Side-chain swaps in a minibinder against kinesin light chain

The target is kinesin light chain from leotiomyceta.

Target sequence: MANLASTYWNQGRWKEAEDLGVLVMETRKRVLGHEHPDTLLSMANLAVTLKQLGRSYEAVRLLEECVTLRGQVLGIEHPDTTSCSTALLEWQVET

Starting binder: SNEEKAEIYAELLFLFNNFLDAAESLEDYEEKNGAEDDEELKKLIEILEEVVEELKEEIEELEQ

Structure prediction before any mutation:
């Protein structure tokens, strides 16, 4: 919960996190496959990064994909799926 | 405030450590499966290590 000045000084680090998070996620997709649980973890981490950058629509879309794939791979009741779904609902309730 | 900055940096440090752990696990996986010449992954690990160290130093400054 940073004020405007705090947000501005740390945006470079969040942008760096986006760049590196994309590389980690893409590397995991290449090596382990798109639906591998570790790949889905990287996908969720990237979504958090996008959210912090103020790119909420992109963050929600990526997290929706993560929830869908986790539901298919682990089941809708799996703790990783439900934790992701909970975060998605919180992000979608923005007014 | 320095407390708010420290919390944000701790969040970033946690995230970057997760990225580093992920990259190192991939390097291990590729090594065990006979893969070689993943220069992109090597560069990624080096960058992540540097960023993690920088964040640790910044957090220490805020806590002094």
């Amino acid at each position: 919960m940073a004020n405007l000045a705090s947000t501005y000084w740390n945006q470079g680090r969040w942008k760096e996190a986006e760049d590196l998070g994309v590389l980690v996620m893409e590397t995991r997709k290449r090596v382990l496959g798109h639906e591998h649980p570790d790949t889905l973890l990287s996908m969720a981490n990237l979504a958090v990064t996008l959210k912090q950058l103020g790119r909420s629509y992109e963050a929600v879309r990526l997290l929706e994909e993560c929830v869908t794939l986790r539901g298919q791979v682990l089941g809708i009741e799996h703790p990783d799926t439900t934790s992701c779904s909970t975060a998605l609902l919180e992000w979608q309730v923005e007014t | 405030s320095n407390e708010e900055k420290a919390e944000i940096y701790a969040e970033l440090l946690f995230l970057f450590n997760n990225f580093l752990d992920a990259a190192e696990s991939l390097e291990d996986y590729e090594e065990k499966n006979g893969a070689e010449d993943d220069e992109e992954l090597k560069k990624l690990i080096e960058i992540l290590e540097e960023v993690v160290e920088e964040l640790k130093e910044e957090i220490e400054e805020l806590e002094q």

All structures and binding effects here are model predictions, and experiments might show something different.

The first mutant, with aspartate in place of Leu26 and lysine in place of Glu40 on the binder, is a large predicted loss. Leu26, on helix 1, lies against the target's Thr27, Arg28, Val31 and Leu32, while Glu40 has no regular partner. The mutant cannot be placed reliably, plausibly because a carboxylate is costly to bury against that mostly nonpolar patch. The starting design remains the template, the best so far, on which each new mutant is built.

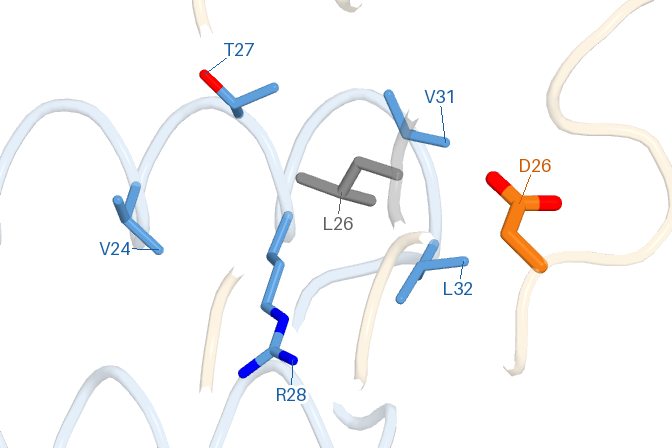
Aspartate in place of Leu26, overlaid on the template's pose by target Thr27, Arg28, Val31 and Leu32, with the old side chain gray, the new one orange and target residues blue. Here and below, any dashes link polar atoms that lie close in one sampled model; the description keeps to bonds found in a majority of the models.

Tryptophan in place of both Leu12 and Ala22 is predicted to be strongly deleterious. In the template, Leu12 rests on the target's Arg13 and Trp14, and Ala22 on its Arg28. No dependable binding mode emerges. The indoles may be too bulky for helix 1 to seat, though either could be responsible.

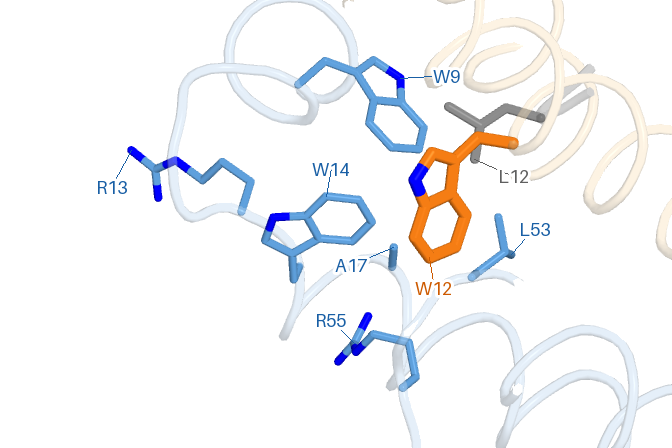
Tryptophan in place of Leu12, with target Trp9, Arg13, Trp14 and Ala17.

Histidine in place of Phe19, with aspartate in place of Glu40, is predicted to be neutral. Phe19 reaches from helix 1 to the target's Ala17, Leu20, Gly21, Val24 and Asn45. Histidine keeps only Gly21 and Val24, and position 40 stays free. A smaller flat ring may be adequate here, but the template is unchanged.

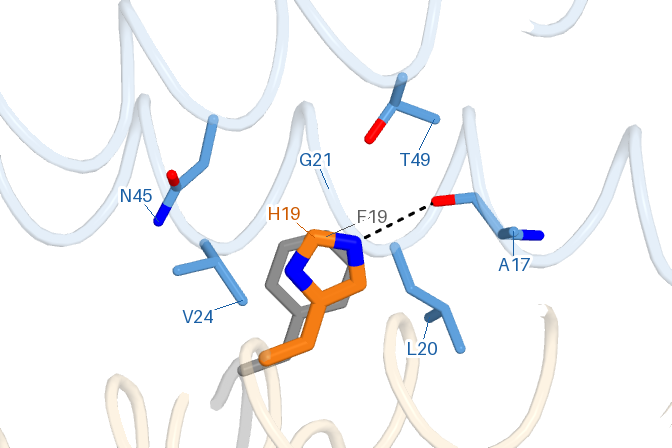
Histidine in place of Phe19, with target Ala17, Leu20, Gly21, Val24 and Asn45.

With arginine in place of Leu12 and histidine in place of Leu26, the binder ranks far lower. The leucines cover separate patches, around the target's Trp14 and Val31, and without them the binder's position is uncertain. Polar side chains probably pay more to shed water at these sites than they recover.

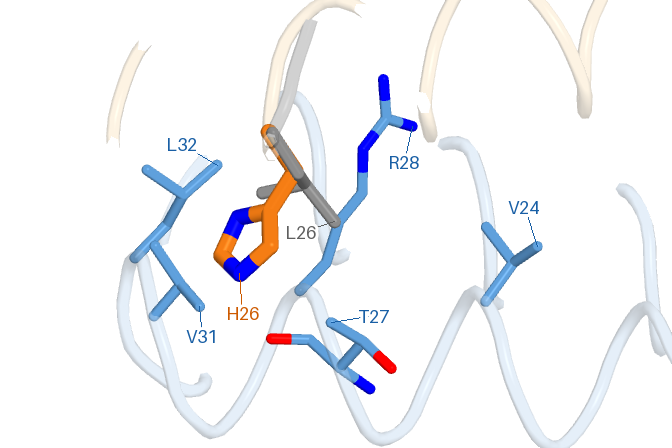
Histidine in place of Leu26, overlaid on the template's pose by target Thr27, Arg28, Val31 and Leu32.

Methionine in place of Ile8 and asparagine in place of Glu11 leave the ranking about level. Early in helix 1, Met8 keeps the target's Trp9 but lets go of Asn10, and Asn11 only grazes the target's Trp14, where glutamate lay against it. Binder Glu30 loses its salt bridge to target Arg30, while binder Leu55 picks up target Arg13. The trade seems tolerated, but it is not adopted.

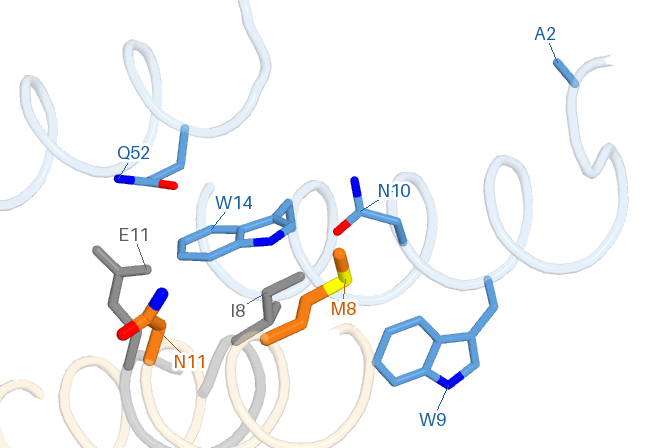
Methionine in place of Ile8 and asparagine in place of Glu11, with target Trp9, Asn10 and Trp14.

Methionine in place of Leu15, with arginine in place of Lys56, is a predicted gain. Leu15 contacts the target's Trp14 and Asn45, and the longer, unbranched methionine keeps both while extending to Val48. Position 56, on helix 2, engages nothing before or after, so the added reach is the likelier cause, although neither swap is tested alone. Both enter the template.

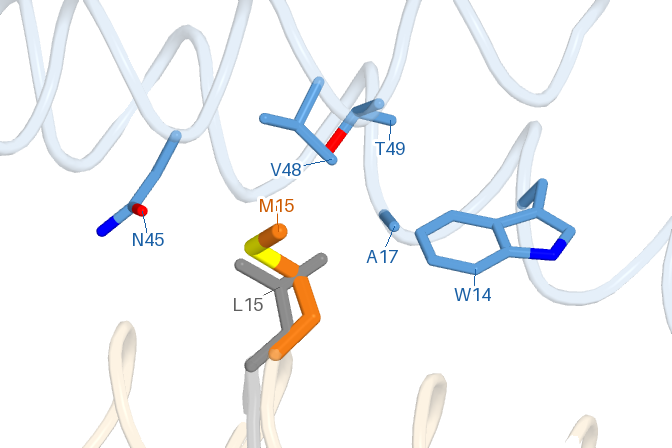
Methionine in place of Leu15, with target Trp14, Asn45 and Val48.

Arginine in place of both Lys42 and Ile47 is expected to enhance affinity. On helix 2, Arg47 preserves isoleucine's contact with the target's Leu20 and adds a salt bridge to its Glu16, though it also approaches the target's positively charged Arg13. Position 42 stays out of the interface. The new ion pair may outweigh the repulsion, but its share cannot be separated. Both arginines are carried forward.

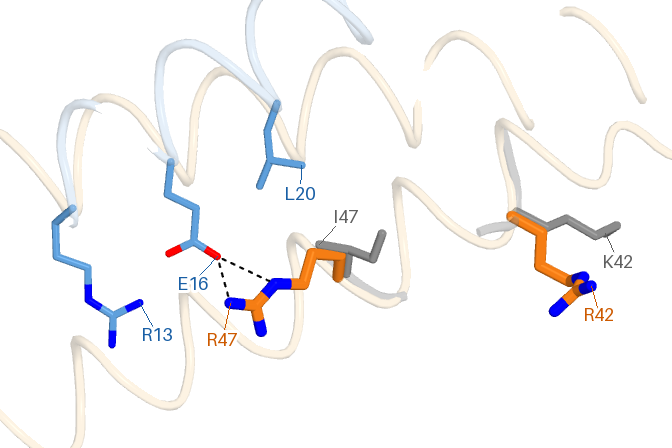
Arginine in place of Ile47 and Lys42, with target Arg13, Glu16 and Leu20.

For glutamate in place of Met15 and tyrosine in place of Leu41, the predicted effect is strongly negative. Met15 sits against the target's Trp14, Asn45 and Val48, whereas Leu41 just brushes its Thr27. The mutant has no trustworthy pose. Burying a charge beside the indole is a reasonable suspect, though the larger tyrosine could also interfere.

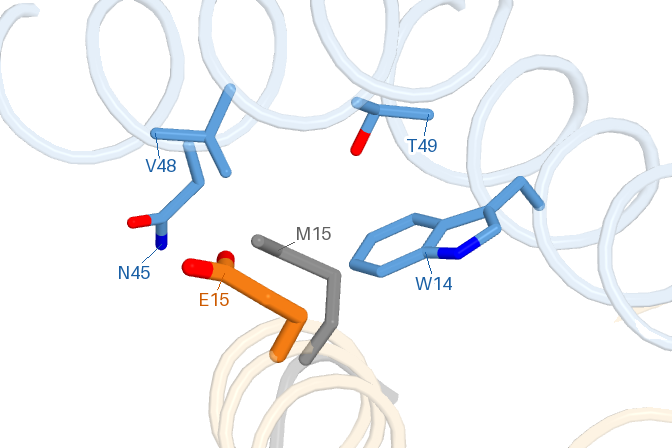
Glutamate in place of Met15, with target Trp14, Asn45 and Val48.

Glutamate in place of Leu26, with leucine in place of Arg47, ranks far below the template. The swaps remove the leucine lying on the target's Val31 and Leu32 and the charge paired with its Glu16, and the complex becomes poorly defined. Aspartate, histidine and glutamate at 26 have each accompanied a large predicted loss, suggesting that this pose needs a hydrophobic residue there, although each came with another swap.

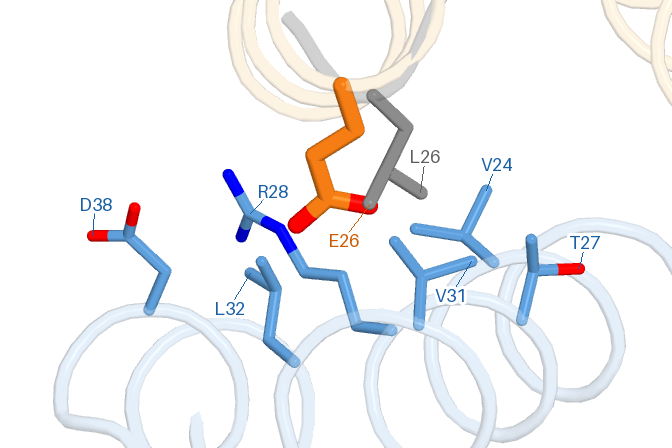
Glutamate in place of Leu26, overlaid on the template's pose by target Thr27, Arg28, Val31 and Leu32.

Tryptophan in place of Tyr9 and isoleucine in place of Ala22 are predicted to be deleterious. The new tryptophan gives up tyrosine's contact with the target's Trp9, while Ile22 touches target Val24 as well as Arg28. The binder shifts, bringing its Phe14 and a hydrogen bond from its Glu11 to target Trp14, but taking its Leu12 off target Arg13 and Trp14. The new contacts apparently do not repay the old.

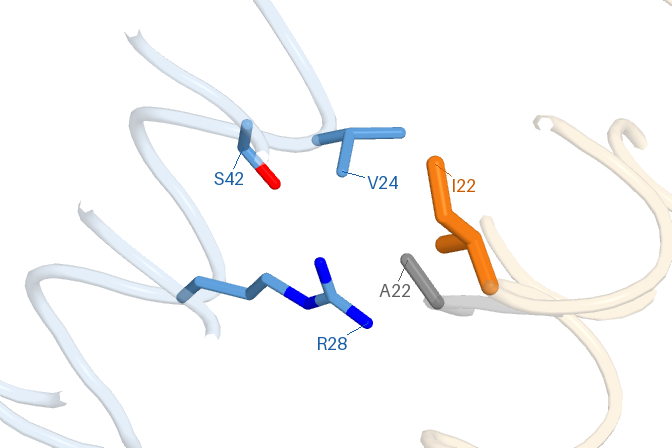
Isoleucine in place of Ala22, with target Val24, Arg28 and Ser42.

Proline in place of Met15, with isoleucine in place of Arg47, is expected to reduce affinity. Pro15 retains the target's Trp14 but falls short of Asn45 and Val48, and proline may also strain helix 1. Ile47 still meets target Leu20 but cannot pair with Glu16. Either change could account for the result.

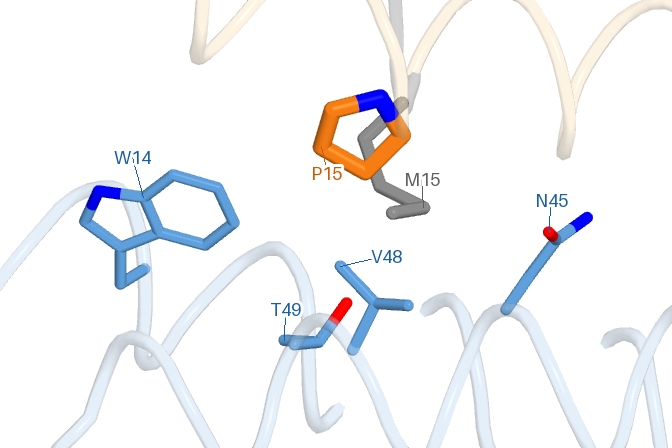
Proline in place of Met15, with target Trp14, Asn45 and Val48.

Tyrosine in place of Asn18 and threonine in place of Phe19 give a predicted loss. Asn18 hardly reaches the target's Asn45, whereas Tyr18 lies along Leu41, Ser42 and Asn45 and hydrogen-bonds to Arg28 and Ser42. Thr19 contacts target Leu20 and Val24 but surrenders Ala17, Gly21 and Asn45. Replacing the central ring with a small residue that suits helices poorly may cost more than the tyrosine brings.

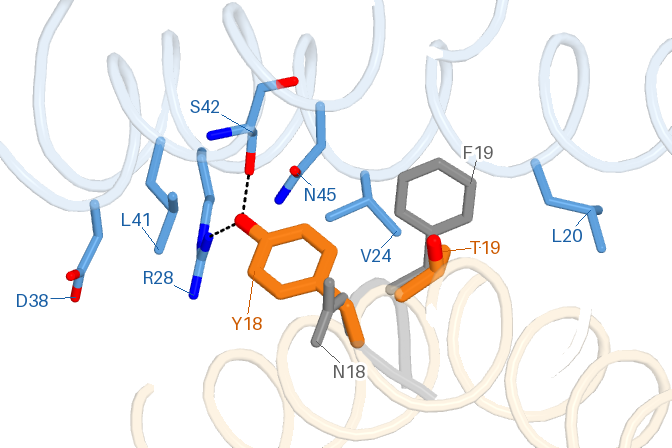
Threonine in place of Phe19 and tyrosine in place of Asn18, with target Leu20, Val24, Arg28, Leu41, Ser42 and Asn45.

The mutant with methionine in place of Phe19 and alanine in place of Asp38 ranks lower. Met19 touches the target's Ala17, Leu20 and Val24 but misses Gly21 and Asn45, and the binder's loop loses its salt bridge from Asp38 to target Arg30. Both phenylalanine and histidine reach target Gly21, so ring shape may matter, but the missing ion pair is an equally plausible cause.

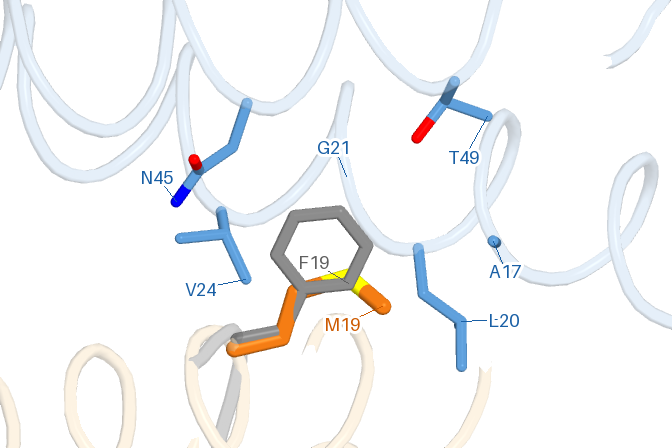
Methionine in place of Phe19, with target Ala17, Leu20, Gly21 and Val24.

Serine in place of Glu11, with asparagine in place of Asp21, has a negative predicted effect. Ser11 still touches the target's Trp14, position 21 has no lasting partner in either form, and binder Leu44 slips off target Leu20. These contacts do not really explain the result.

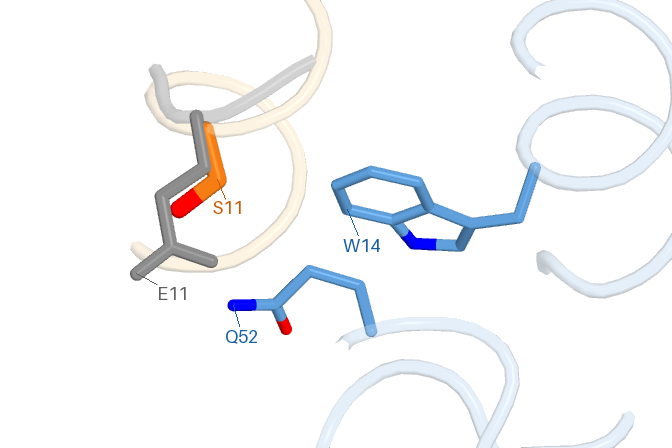
Serine in place of Glu11, with target Trp14 and Gln52.

Isoleucine in place of Tyr9 and tryptophan in place of Leu12 are expected to reduce affinity sharply. Ile9 stays on the target's Trp9, and Trp12 spreads beyond target Arg13 and Trp14 to Trp9 and Asn10. However, binder Met15 exchanges target Asn45 and Val48 for Thr49, and binder Ala22 leaves target Arg28. Both mutants carrying Trp12 fare very poorly, perhaps because the indole displaces the rest of the helix.

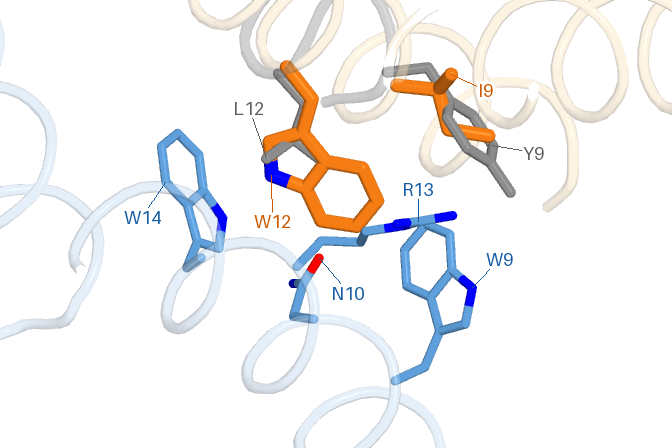
Tryptophan in place of Leu12 and isoleucine in place of Tyr9, with target Trp9, Asn10, Arg13 and Trp14.

Phenylalanine in place of both Leu48 and Leu55 is a large predicted loss. On helix 2, Phe48 contacts the target's Val24 in addition to Leu20, and Phe55 presses on target Arg13, which leucine only skimmed. Binder Glu30 parts from target Val31. Crowding is possible, but the contacts offer little reason for so steep a drop.

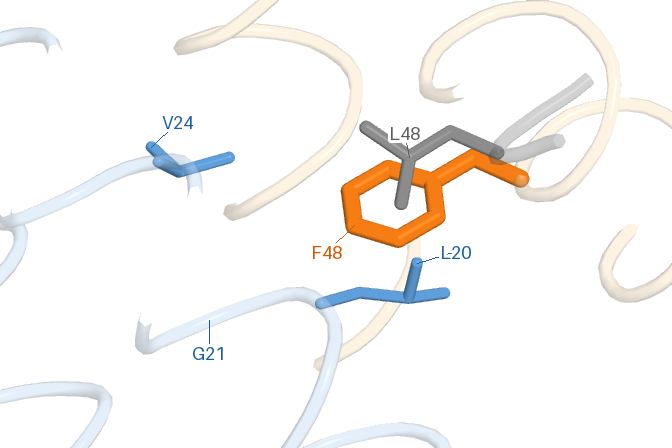
Phenylalanine in place of Leu48, with target Leu20, Gly21 and Val24.

Isoleucine in place of Glu4, with tryptophan in place of Leu48, is predicted to be strongly deleterious. Position 4 remains unengaged. Trp48 keeps the target's Leu20 and adds Glu16, but helix 1 rearranges its packing, with Phe16 losing target Leu20 and Phe19 losing target Val24. Together with the Phe48 mutant, this suggests there is too little room for an aromatic ring at 48.

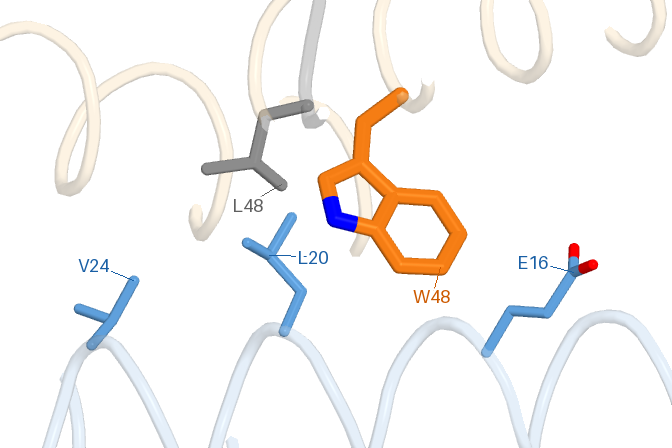
Tryptophan in place of Leu48, with target Glu16, Leu20 and Val24.

With tryptophan in place of Ile8 and tyrosine in place of Phe16, the binder ranks higher. Ile8 touches the target's Trp9 and Asn10, whereas Trp8 lies on Asn10 and Arg13, where an indole could interact favorably with the cation. Tyr16 abandons phenylalanine's contacts with target Glu16, Ala17 and Leu20. The pose moves: binder Glu11 hydrogen-bonds to target Trp14, and binder Phe14 settles on target Trp14 and Asn45. Meanwhile, binder Tyr9 releases target Trp9, and binder Leu12 releases target Arg13 and Trp14. The predicted benefit may come from this reseating as a whole, and both swaps are kept.

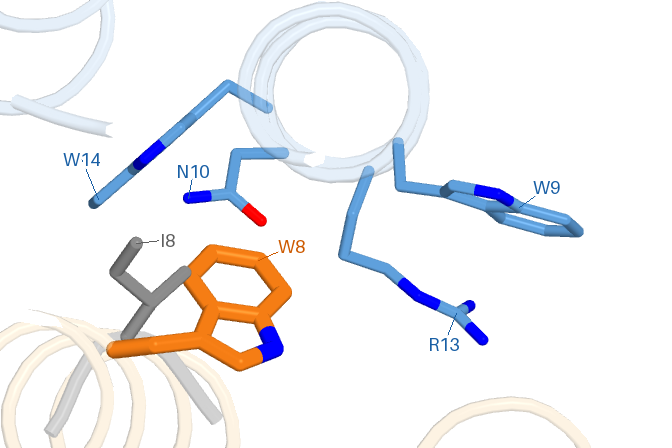
Tryptophan in place of Ile8, with target Trp9, Asn10, Arg13 and Trp14.

That mutant is the best design overall, combining Trp8, Met15, Tyr16, Arg42, Arg47 and Arg56. It ranks far higher than the starting binder, and its interface is predicted with confidence.

Final binder: SNEEKAEWYAELLFMYNNFLDAAESLEDYEEKNGAEDDEELRKLIERLEEVVEELREEIEELEQ

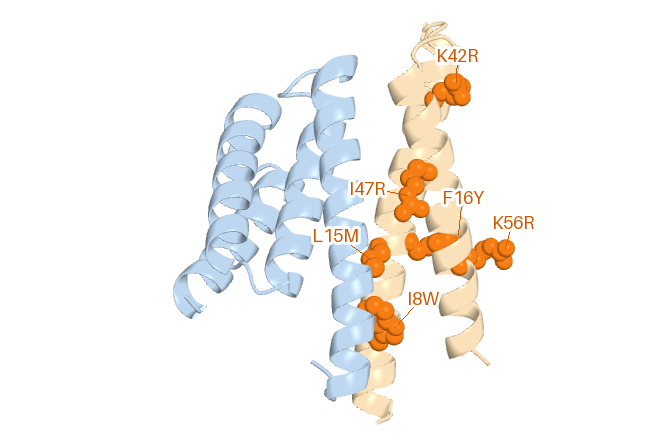
The whole final complex, with the target pale blue, the binder pale orange and side chains that differ from the start as orange spheres.

The predictions favor a binder that covers the target's hydrophobic stripe from Trp14 through Ala17, Leu20 and Val24 to Val31 and Leu32. On binder helix 1, that means aromatic residues at 8, 14, 19 and 29, a flexible nonpolar methionine at 15 and a small residue at 22. Helix 2 contributes aliphatic side chains at 44, 48 and 51, along with Arg47, which in the final pose keeps target Leu20 but no longer bridges to Glu16.

Around this core, the favored design meets the target's arginines with acids: Glu54 and Glu58 for Arg13, Asp21 for Arg28, and Asp38 and Glu40 for Arg30. Binder Glu11, Asn18 and Ser25 add hydrogen bonds to target Trp14, Asn45 and Arg28, respectively.

The predictions argue against aromatic bulk at binder position 48, glutamate or proline at 15, loss of the ring at 19, tryptophan or arginine at 12, and polar residues at 26. All of these cautions rest on paired swaps, and those at 12 and 26 belong to the earlier pose, since neither leucine is among the final interface contacts.